# Fitting a helical minibinder to a DUF3846 domain

An exposed β-strand offers backbone groups for hydrogen bonding, but a helix has already paired most of its own and must reach them largely with side chains. That was the problem posed by this site on a DUF3846 domain-containing protein from Actinomycetes, where strands and loops mixed accessible backbone with acidic and hydrophobic side chains.

Target sequence: MKVIKLSTDGTVEQLTIDDEHKLTGLQQLVGGDVQSIALTEKVDLVMHEEAKFIRGHKANPVAGRLLRHFDIPLLPGDYIAGDTVLVGVDGPDWISVPDSTAGTIEFLGFQITQKDDA

Starting minibinder, 91 residues long: RIFLRRIASRVRTAKFKIEDAPSDADARDILRKFYERLPVLVETEPDASEELKEAIQTKVLDKIQELLERQEGSSSSASEELKEIFDALEQ

Predicted starting complex, target first:
Amino acid sequence: MKVIKLSTDGTVEQLTIDDEHKLTGLQQLVGGDVQSIALTEKVDLVMHEEAKFIRGHKANPVAGRLLRHFDIPLLPGDYIAGDTVLVGVDGPDWISVPDSTAGTIEFLGFQITQKDDA
Amino acid sequence: RIFLRRIASRVRTAKFKIEDAPSDADARDILRKFYERLPVLVETEPDASEELKEAIQTKVLDKIQELLERQEGSSSSASEELKEIFDALEQ
Repeated sequence: MKVIKLSTDGTVEQLTIDDEHKLTGLQQLVGGDVQSIALTEKVDLVMHEEAKFIRGHKANPVAGRLLRHFDIPLLPGDYIAGDTVLVGVDGPDWISVPDSTAGTIEFLGFQITQKDDA
Repeated sequence: RIFLRRIASRVRTAKFKIEDAPSDADARDILRKFYERLPVLVETEPDASEELKEAIQTKVLDKIQELLERQEGSSSSASEELKEIFDALEQ
């Protein structure tokens, strides 16, 4: 399953996780238990469930930019914190992130690094 | 419309956590946390109509409460119920 990791240092990595252990793969990438929000009808943003309570946490500038691009509202003073992952959605399931997602990220001015395996 | 996608995202995540749970007790704890957190999202949504709030209550929250009260819920049974709830949200 192809996903895109957005790190707090601004790096963007496209990588693959195991389709048979989707949740475990996402948990490893974000560094703990996960929560998600919908960015579009086809894409979820997955993040640490308690990212703001982690010592040394940082805002995620790429994720924040994507939320602004898609007009996703947050509560006043709220922000996306920690490393996050973009995944595709198909009804109740997580699937490979759509190819158009990488295009949107590049359009916004970020460069995507390919990672051959997770 | 954005609100429904936010609910669907939360249901999707809960479903995967329940499916991956190492025991029925862990699955039940995940379901309970989801039941406790979802009403906050619903009540803080300023654009949700009373009809939409009632629909989420009956389609999602009431069904989850029923699962929690049964005590017999396996992780697979809870996962199947969440899939049905999810499909109702996506209509």

The binder laid helix 1 along the target strand spanning V34 to A38, while helix 4 approached the target loop at G91 and P92. Each candidate carried one or more swaps made on the running best. All structures and outcomes here came from computation, and none was measured in an experiment.

1. F86L changed a helix 4 phenylalanine that rested against the target's G91 and P92. The candidate came out ahead in the prediction and became the running best. Leucine kept only the P92 contact, while on helix 1, R10 gained hydrogen bonds to target Q35 and S36, and T13 met target V34. The smaller side chain may have let helix 1 settle differently.

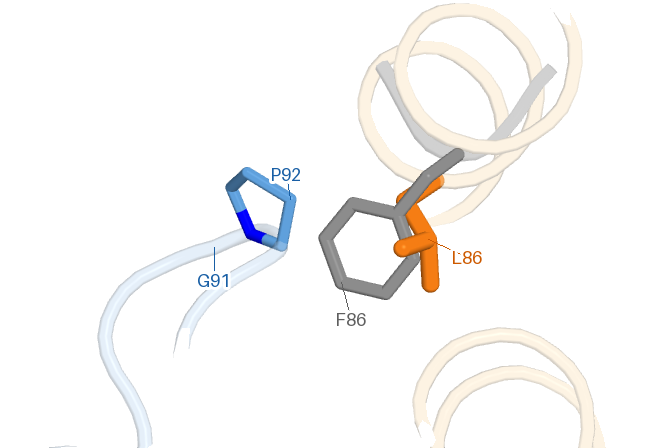
F86L is shown beside target G91 and P92, with the old side chain in gray, the new one in orange and target residues in blue. Throughout, dashed lines are the polar contacts of just the one model drawn; the text follows the consensus of the predictions, so the two can differ.

2. R5H + F16N + D20L ran along helix 1, where R5 had touched target T40 and E41, F16 target K22, D93 and W94, and D20 target L23. Computed binding went down sharply. H5 retained only E41 and N16 only W94, while L20 still met L23. Losing the broad aromatic face at position 16 was a plausible cause, though the swaps could not be separated.

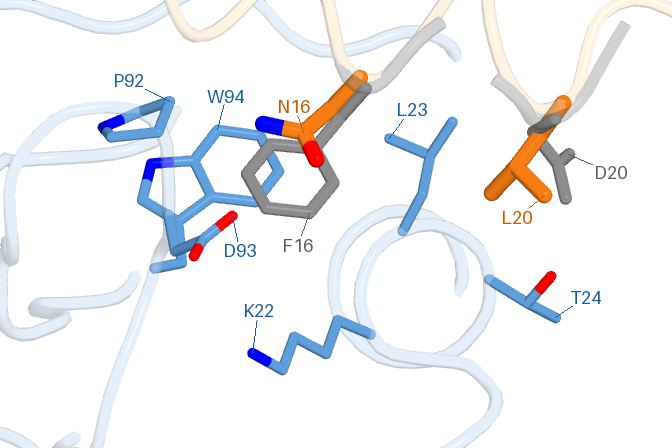
F16N and D20L appear with target residues including K22, L23, D93 and W94.

3. K15N + K17I replaced two helix 1 lysines. K15 had hydrogen-bonded to the target's P92 backbone, and K17 had touched target L23, bonded to the V34 backbone and formed a salt bridge with E49. This was a poorer predicted binder. N15 only grazed P92, and I17 kept just L23, suggesting that the shorter side chains gave up polar contacts with too little in return.

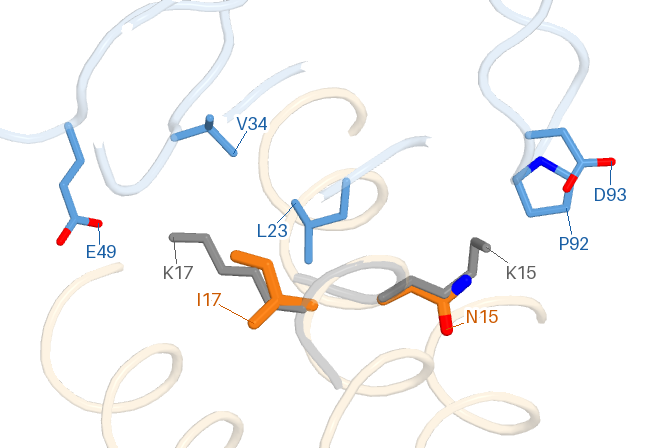
K15N and K17I are drawn near target L23, V34, E49 and P92.

4. R5K + R10L altered two helix 1 arginines, the first lying against target T40 and E41, the second bonded to target Q35 and the S36 backbone. The pair scored below the running best. K5 formed a salt bridge with E41 but left T40, and L10 scarcely reached S36. The new charge pair apparently did not make up for the lost contacts.

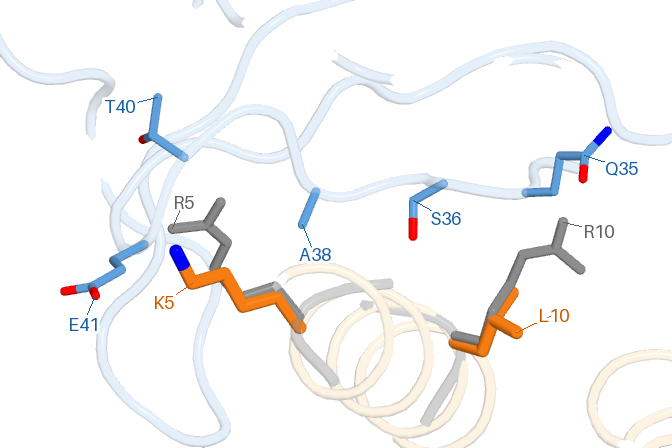
R5K and R10L are shown with target Q35, S36, T40 and E41.

5. R6Q + S9A also fell in helix 1. R6 had bonded to the target's P73 backbone, while S9 sat against target I37 and A38, hydrogen-bonding with S36, I37 and D44. Computed binding went up, and both swaps were kept. Q6 now lay against I37 and A38 and bonded to the A38 backbone. A9 preserved the packing and the backbone bond to S36. Glutamine's amide may have suited the strand, although neither swap was tried alone.

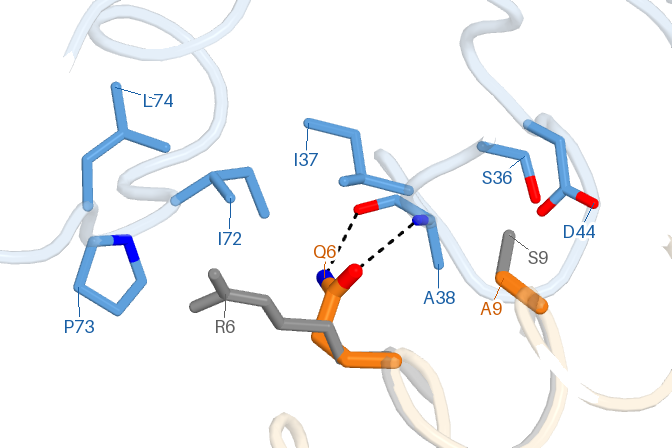
R6Q and S9A appear among target S36, I37, A38, D44 and P73.

6. R10L + F16T exchanged the arginine bonded to the target's S36 backbone and the ring resting on target K22, D93 and W94. The result was expected to be a weaker binder. L10 made little contact, T16 met only W94, and binder R12 lost its own contact with W94. Threonine was probably too small to cover this patch.

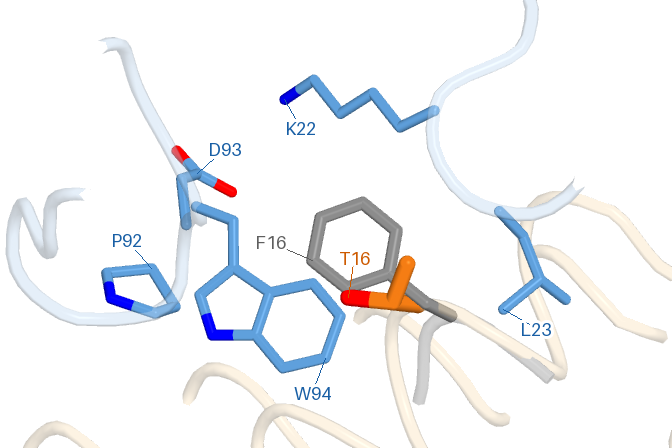
F16T is shown facing target K22, D93 and W94.

7. R5Q + R10K + F16M revisited those two positions and added R5, which then touched target E41. It came out behind in the prediction. Q5 and K10 preserved their predecessors' contacts, whereas M16 held target K22 and W94 without D93, and binder T13 left target V34. A flexible methionine may have been an imperfect substitute for a flat ring.

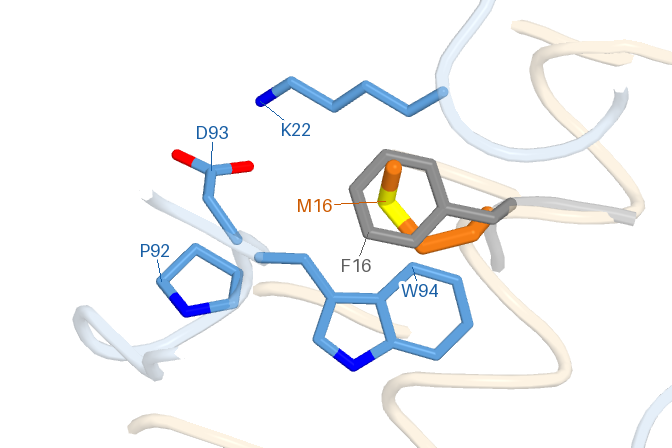
F16M is drawn beside target K22, P92, D93 and W94.

8. F16Y + K83R + D87L combined a change to that ring with two on helix 4, where K83 touched target P92 and D87 had no lasting partner. This was a better predicted binder and took over as the running best. Y16 rested on target K22 and W94 and added a hydrogen bond to the W94 backbone. R83 gained a salt bridge with target D93, and L87 reached P92. Each offered a plausible benefit, so none could take sole credit.

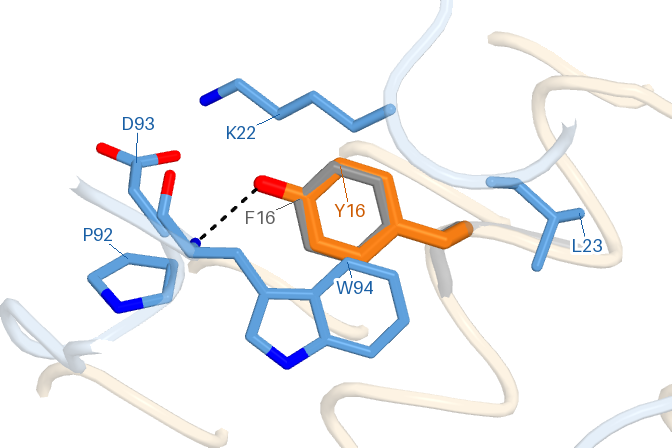
F16Y appears with target K22, L23, P92, D93 and W94.

9. A9R + Y16W + R83K changed the alanine against target S36, I37 and A38, the tyrosine on target K22 and W94, and the arginine paired with target D93. The candidate scored far below the running best. No reliable binding arrangement emerged, so contacts could not explain the result. Crowding by arginine at the strand was one possibility.

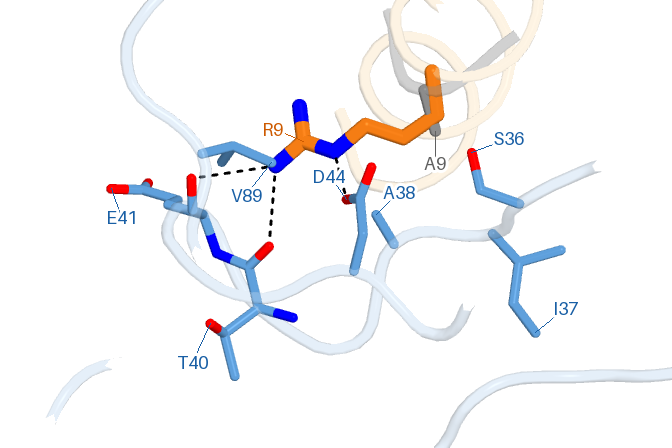
A9R is shown with target residues including S36, I37, A38 and D44.

10. A9V + Y16S + L87V altered the same alanine and tyrosine, plus the leucine on target P92. Computed binding fell steeply. V9 touched target S36, I37, A38 and D44 but lost the backbone bond to S36, as did binder R10. S16 only rested on target W94, and V87 stayed on P92. Branched valine may have wedged the helix off the strand, compounding the loss of the ring.

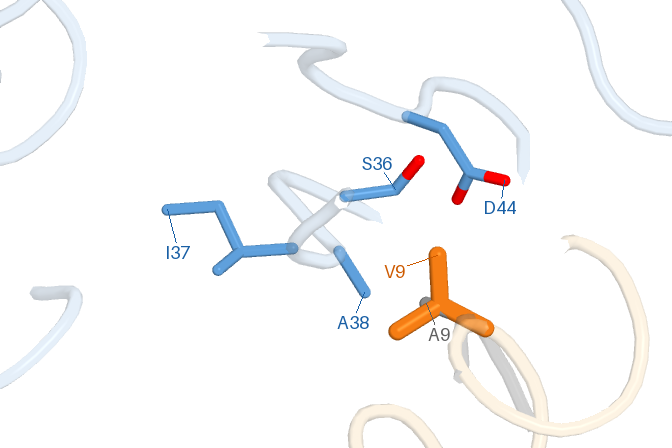
A9V is drawn against target S36, I37, A38 and D44.

11. R5N alone replaced the helix 1 arginine lying against target E41. It came out behind in the prediction. Asparagine still touched E41, so the contacts offered no clear explanation. Losing a positive charge near an acidic side chain might have mattered in this design.

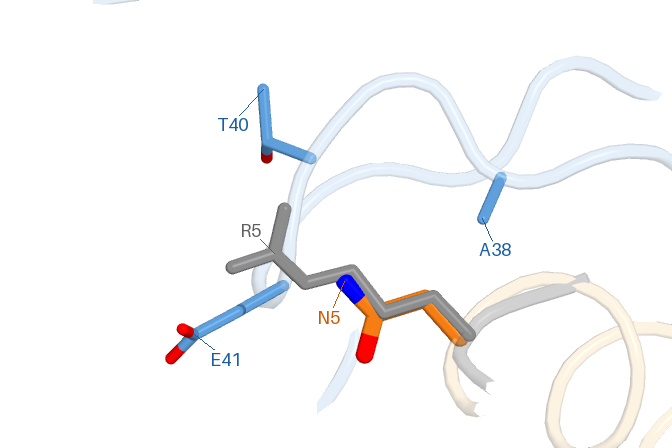
R5N appears near target A38, T40 and E41.

12. A9V + R83H + L87A changed the strand-facing alanine and two helix 4 residues on target P92, of which R83 also paired with target D93. It was expected to be a much weaker binder. V9 and binder R10 again lost their bonds to target S36, H83 kept P92 without the salt bridge, and A87 fell out of contact. The repeated disruption cast suspicion on valine, though helix 4 had also lost contacts.

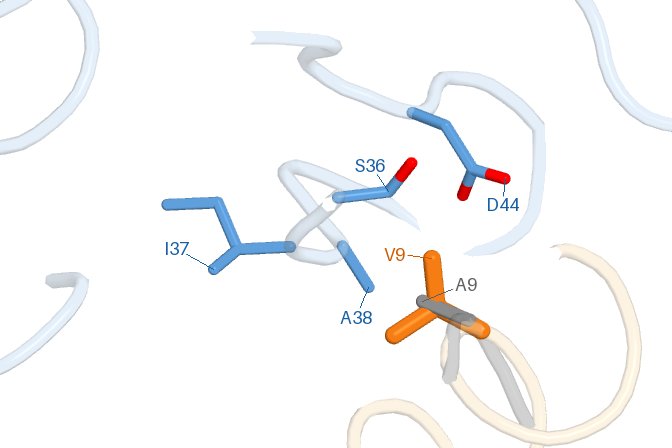
Target S36, I37, A38 and D44 are shown around A9V.

13. K17F + L87I replaced the lysine linked to target V34 and E49 and the leucine on target P92. Computed binding was essentially unchanged, and the running best stood. F17 lay against target L23, Q27 and V34, binder Y16 also reached L23, and I87 held P92. Broader packing may have offset the lysine's lost polar bonds.

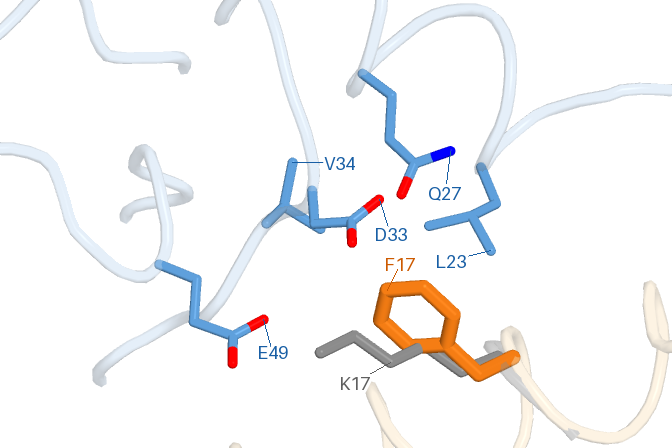
K17F is shown with target L23, Q27, V34 and E49.

14. E90L changed a helix 4 glutamate that bonded to the target's G91 backbone while sitting near the like charge of target D90. It scored about level with the running best and was not kept. L90 rested on G91, so relief from repulsion may have balanced the missing hydrogen bond.

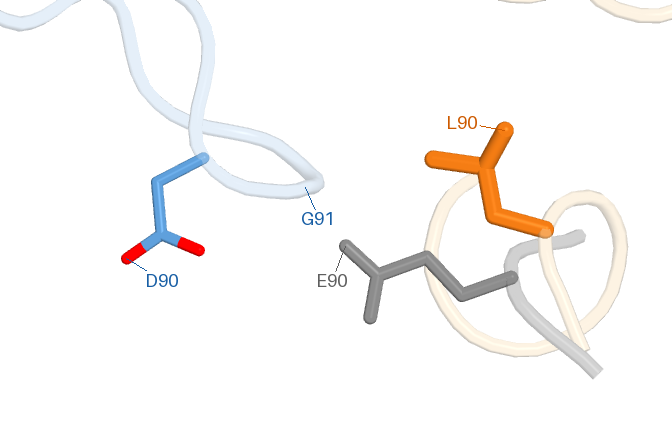
E90L appears beside target D90 and G91.

15. Q6N + A9S + E90S altered that glutamate along with two residues on target I37 and A38, Q6 bonding to A38 and A9 to S36. The prediction hardly moved, leaving the running best in place. N6 kept its backbone bond with less packing, and S90 lost contact. S9 retained its backbone bond and added bonds to target S36 and D44, while binder R10 lost its link to S36. Serine seemed small enough to fit.

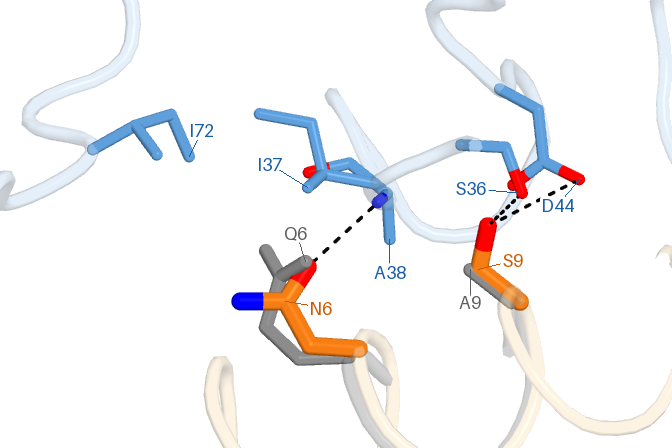
Q6N and A9S are drawn with target S36, I37, A38, D44 and I72.

16. R1S + I7V + R37S changed the first residue and a helix 1 isoleucine, neither in lasting contact with the target, and a helix 2 arginine salt-bridged to target E49. The candidate scored above the running best and replaced it. None of the new residues held a steady contact, although binder R5 regained target T40. The contacts did not readily explain the gain.

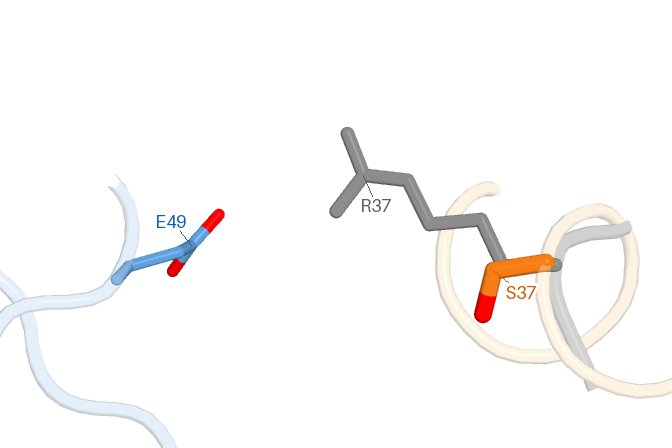
R37S is shown with target E49.

17. R5N + Q71G replaced the arginine now on target T40 and E41 and a loop glutamine with no regular target partner. Computed binding stayed about the same, and neither swap was kept. N5 touched only E41. Since R5N had fallen behind in candidate 11, its effect probably depended on the surrounding sequence.

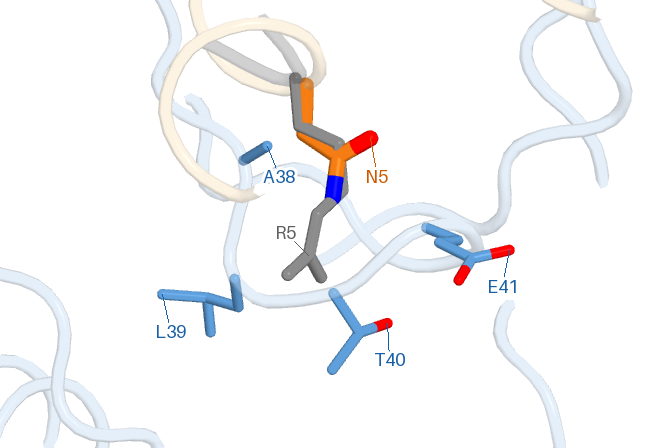
R5N is drawn alongside target A38, L39, T40 and E41.

The best design overall was candidate 16, carrying R1S + Q6 in place of R6 + I7V + S9A + F16Y + R37S + K83R + F86L + D87L. It was a far better predicted binder than the start, with a confidently modelled interface.

Final sequence: SIFLRQVAARVRTAKYKIEDAPSDADARDILRKFYESLPVLVETEPDASEELKEAIQTKVLDKIQELLERQEGSSSSASEELREILLALEQ

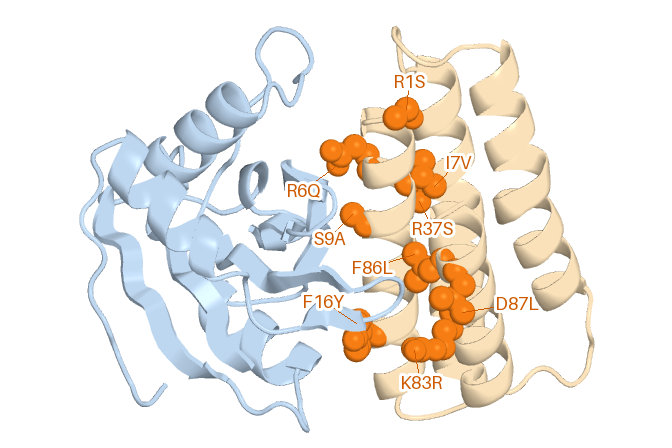
The final complex is shown with the target in pale blue, the binder in pale orange and side chains that differ from the start as orange spheres.

Along the target strand, the predictions favored a close-fitting helix 1, with alanine or serine at binder position 9 and an amide at position 6 to reach the target's A38 backbone. Binder R12, paired with target D44, and T13, bonded to target S36, were central but never varied. Position 16 did best with tyrosine, which both rested on target W94 and bonded to its backbone. Position 17 accepted lysine's polar bonds or phenylalanine's packing. The best design also kept K15 on the target's P92 backbone and R5 beside target E41, although that arginine's value varied.

On helix 4, the predictions favored aliphatic side chains at positions 86 and 87 around target P92, with arginine at 83 reaching target D93. The salt bridge from binder position 37 and the glutamate at 90 appeared dispensable. The changes to avoid, all inferred from combined swaps, were valine or arginine at position 9, a nonaromatic residue or possibly tryptophan at 16, and shorter side chains that gave up the contacts with target P92 and D93.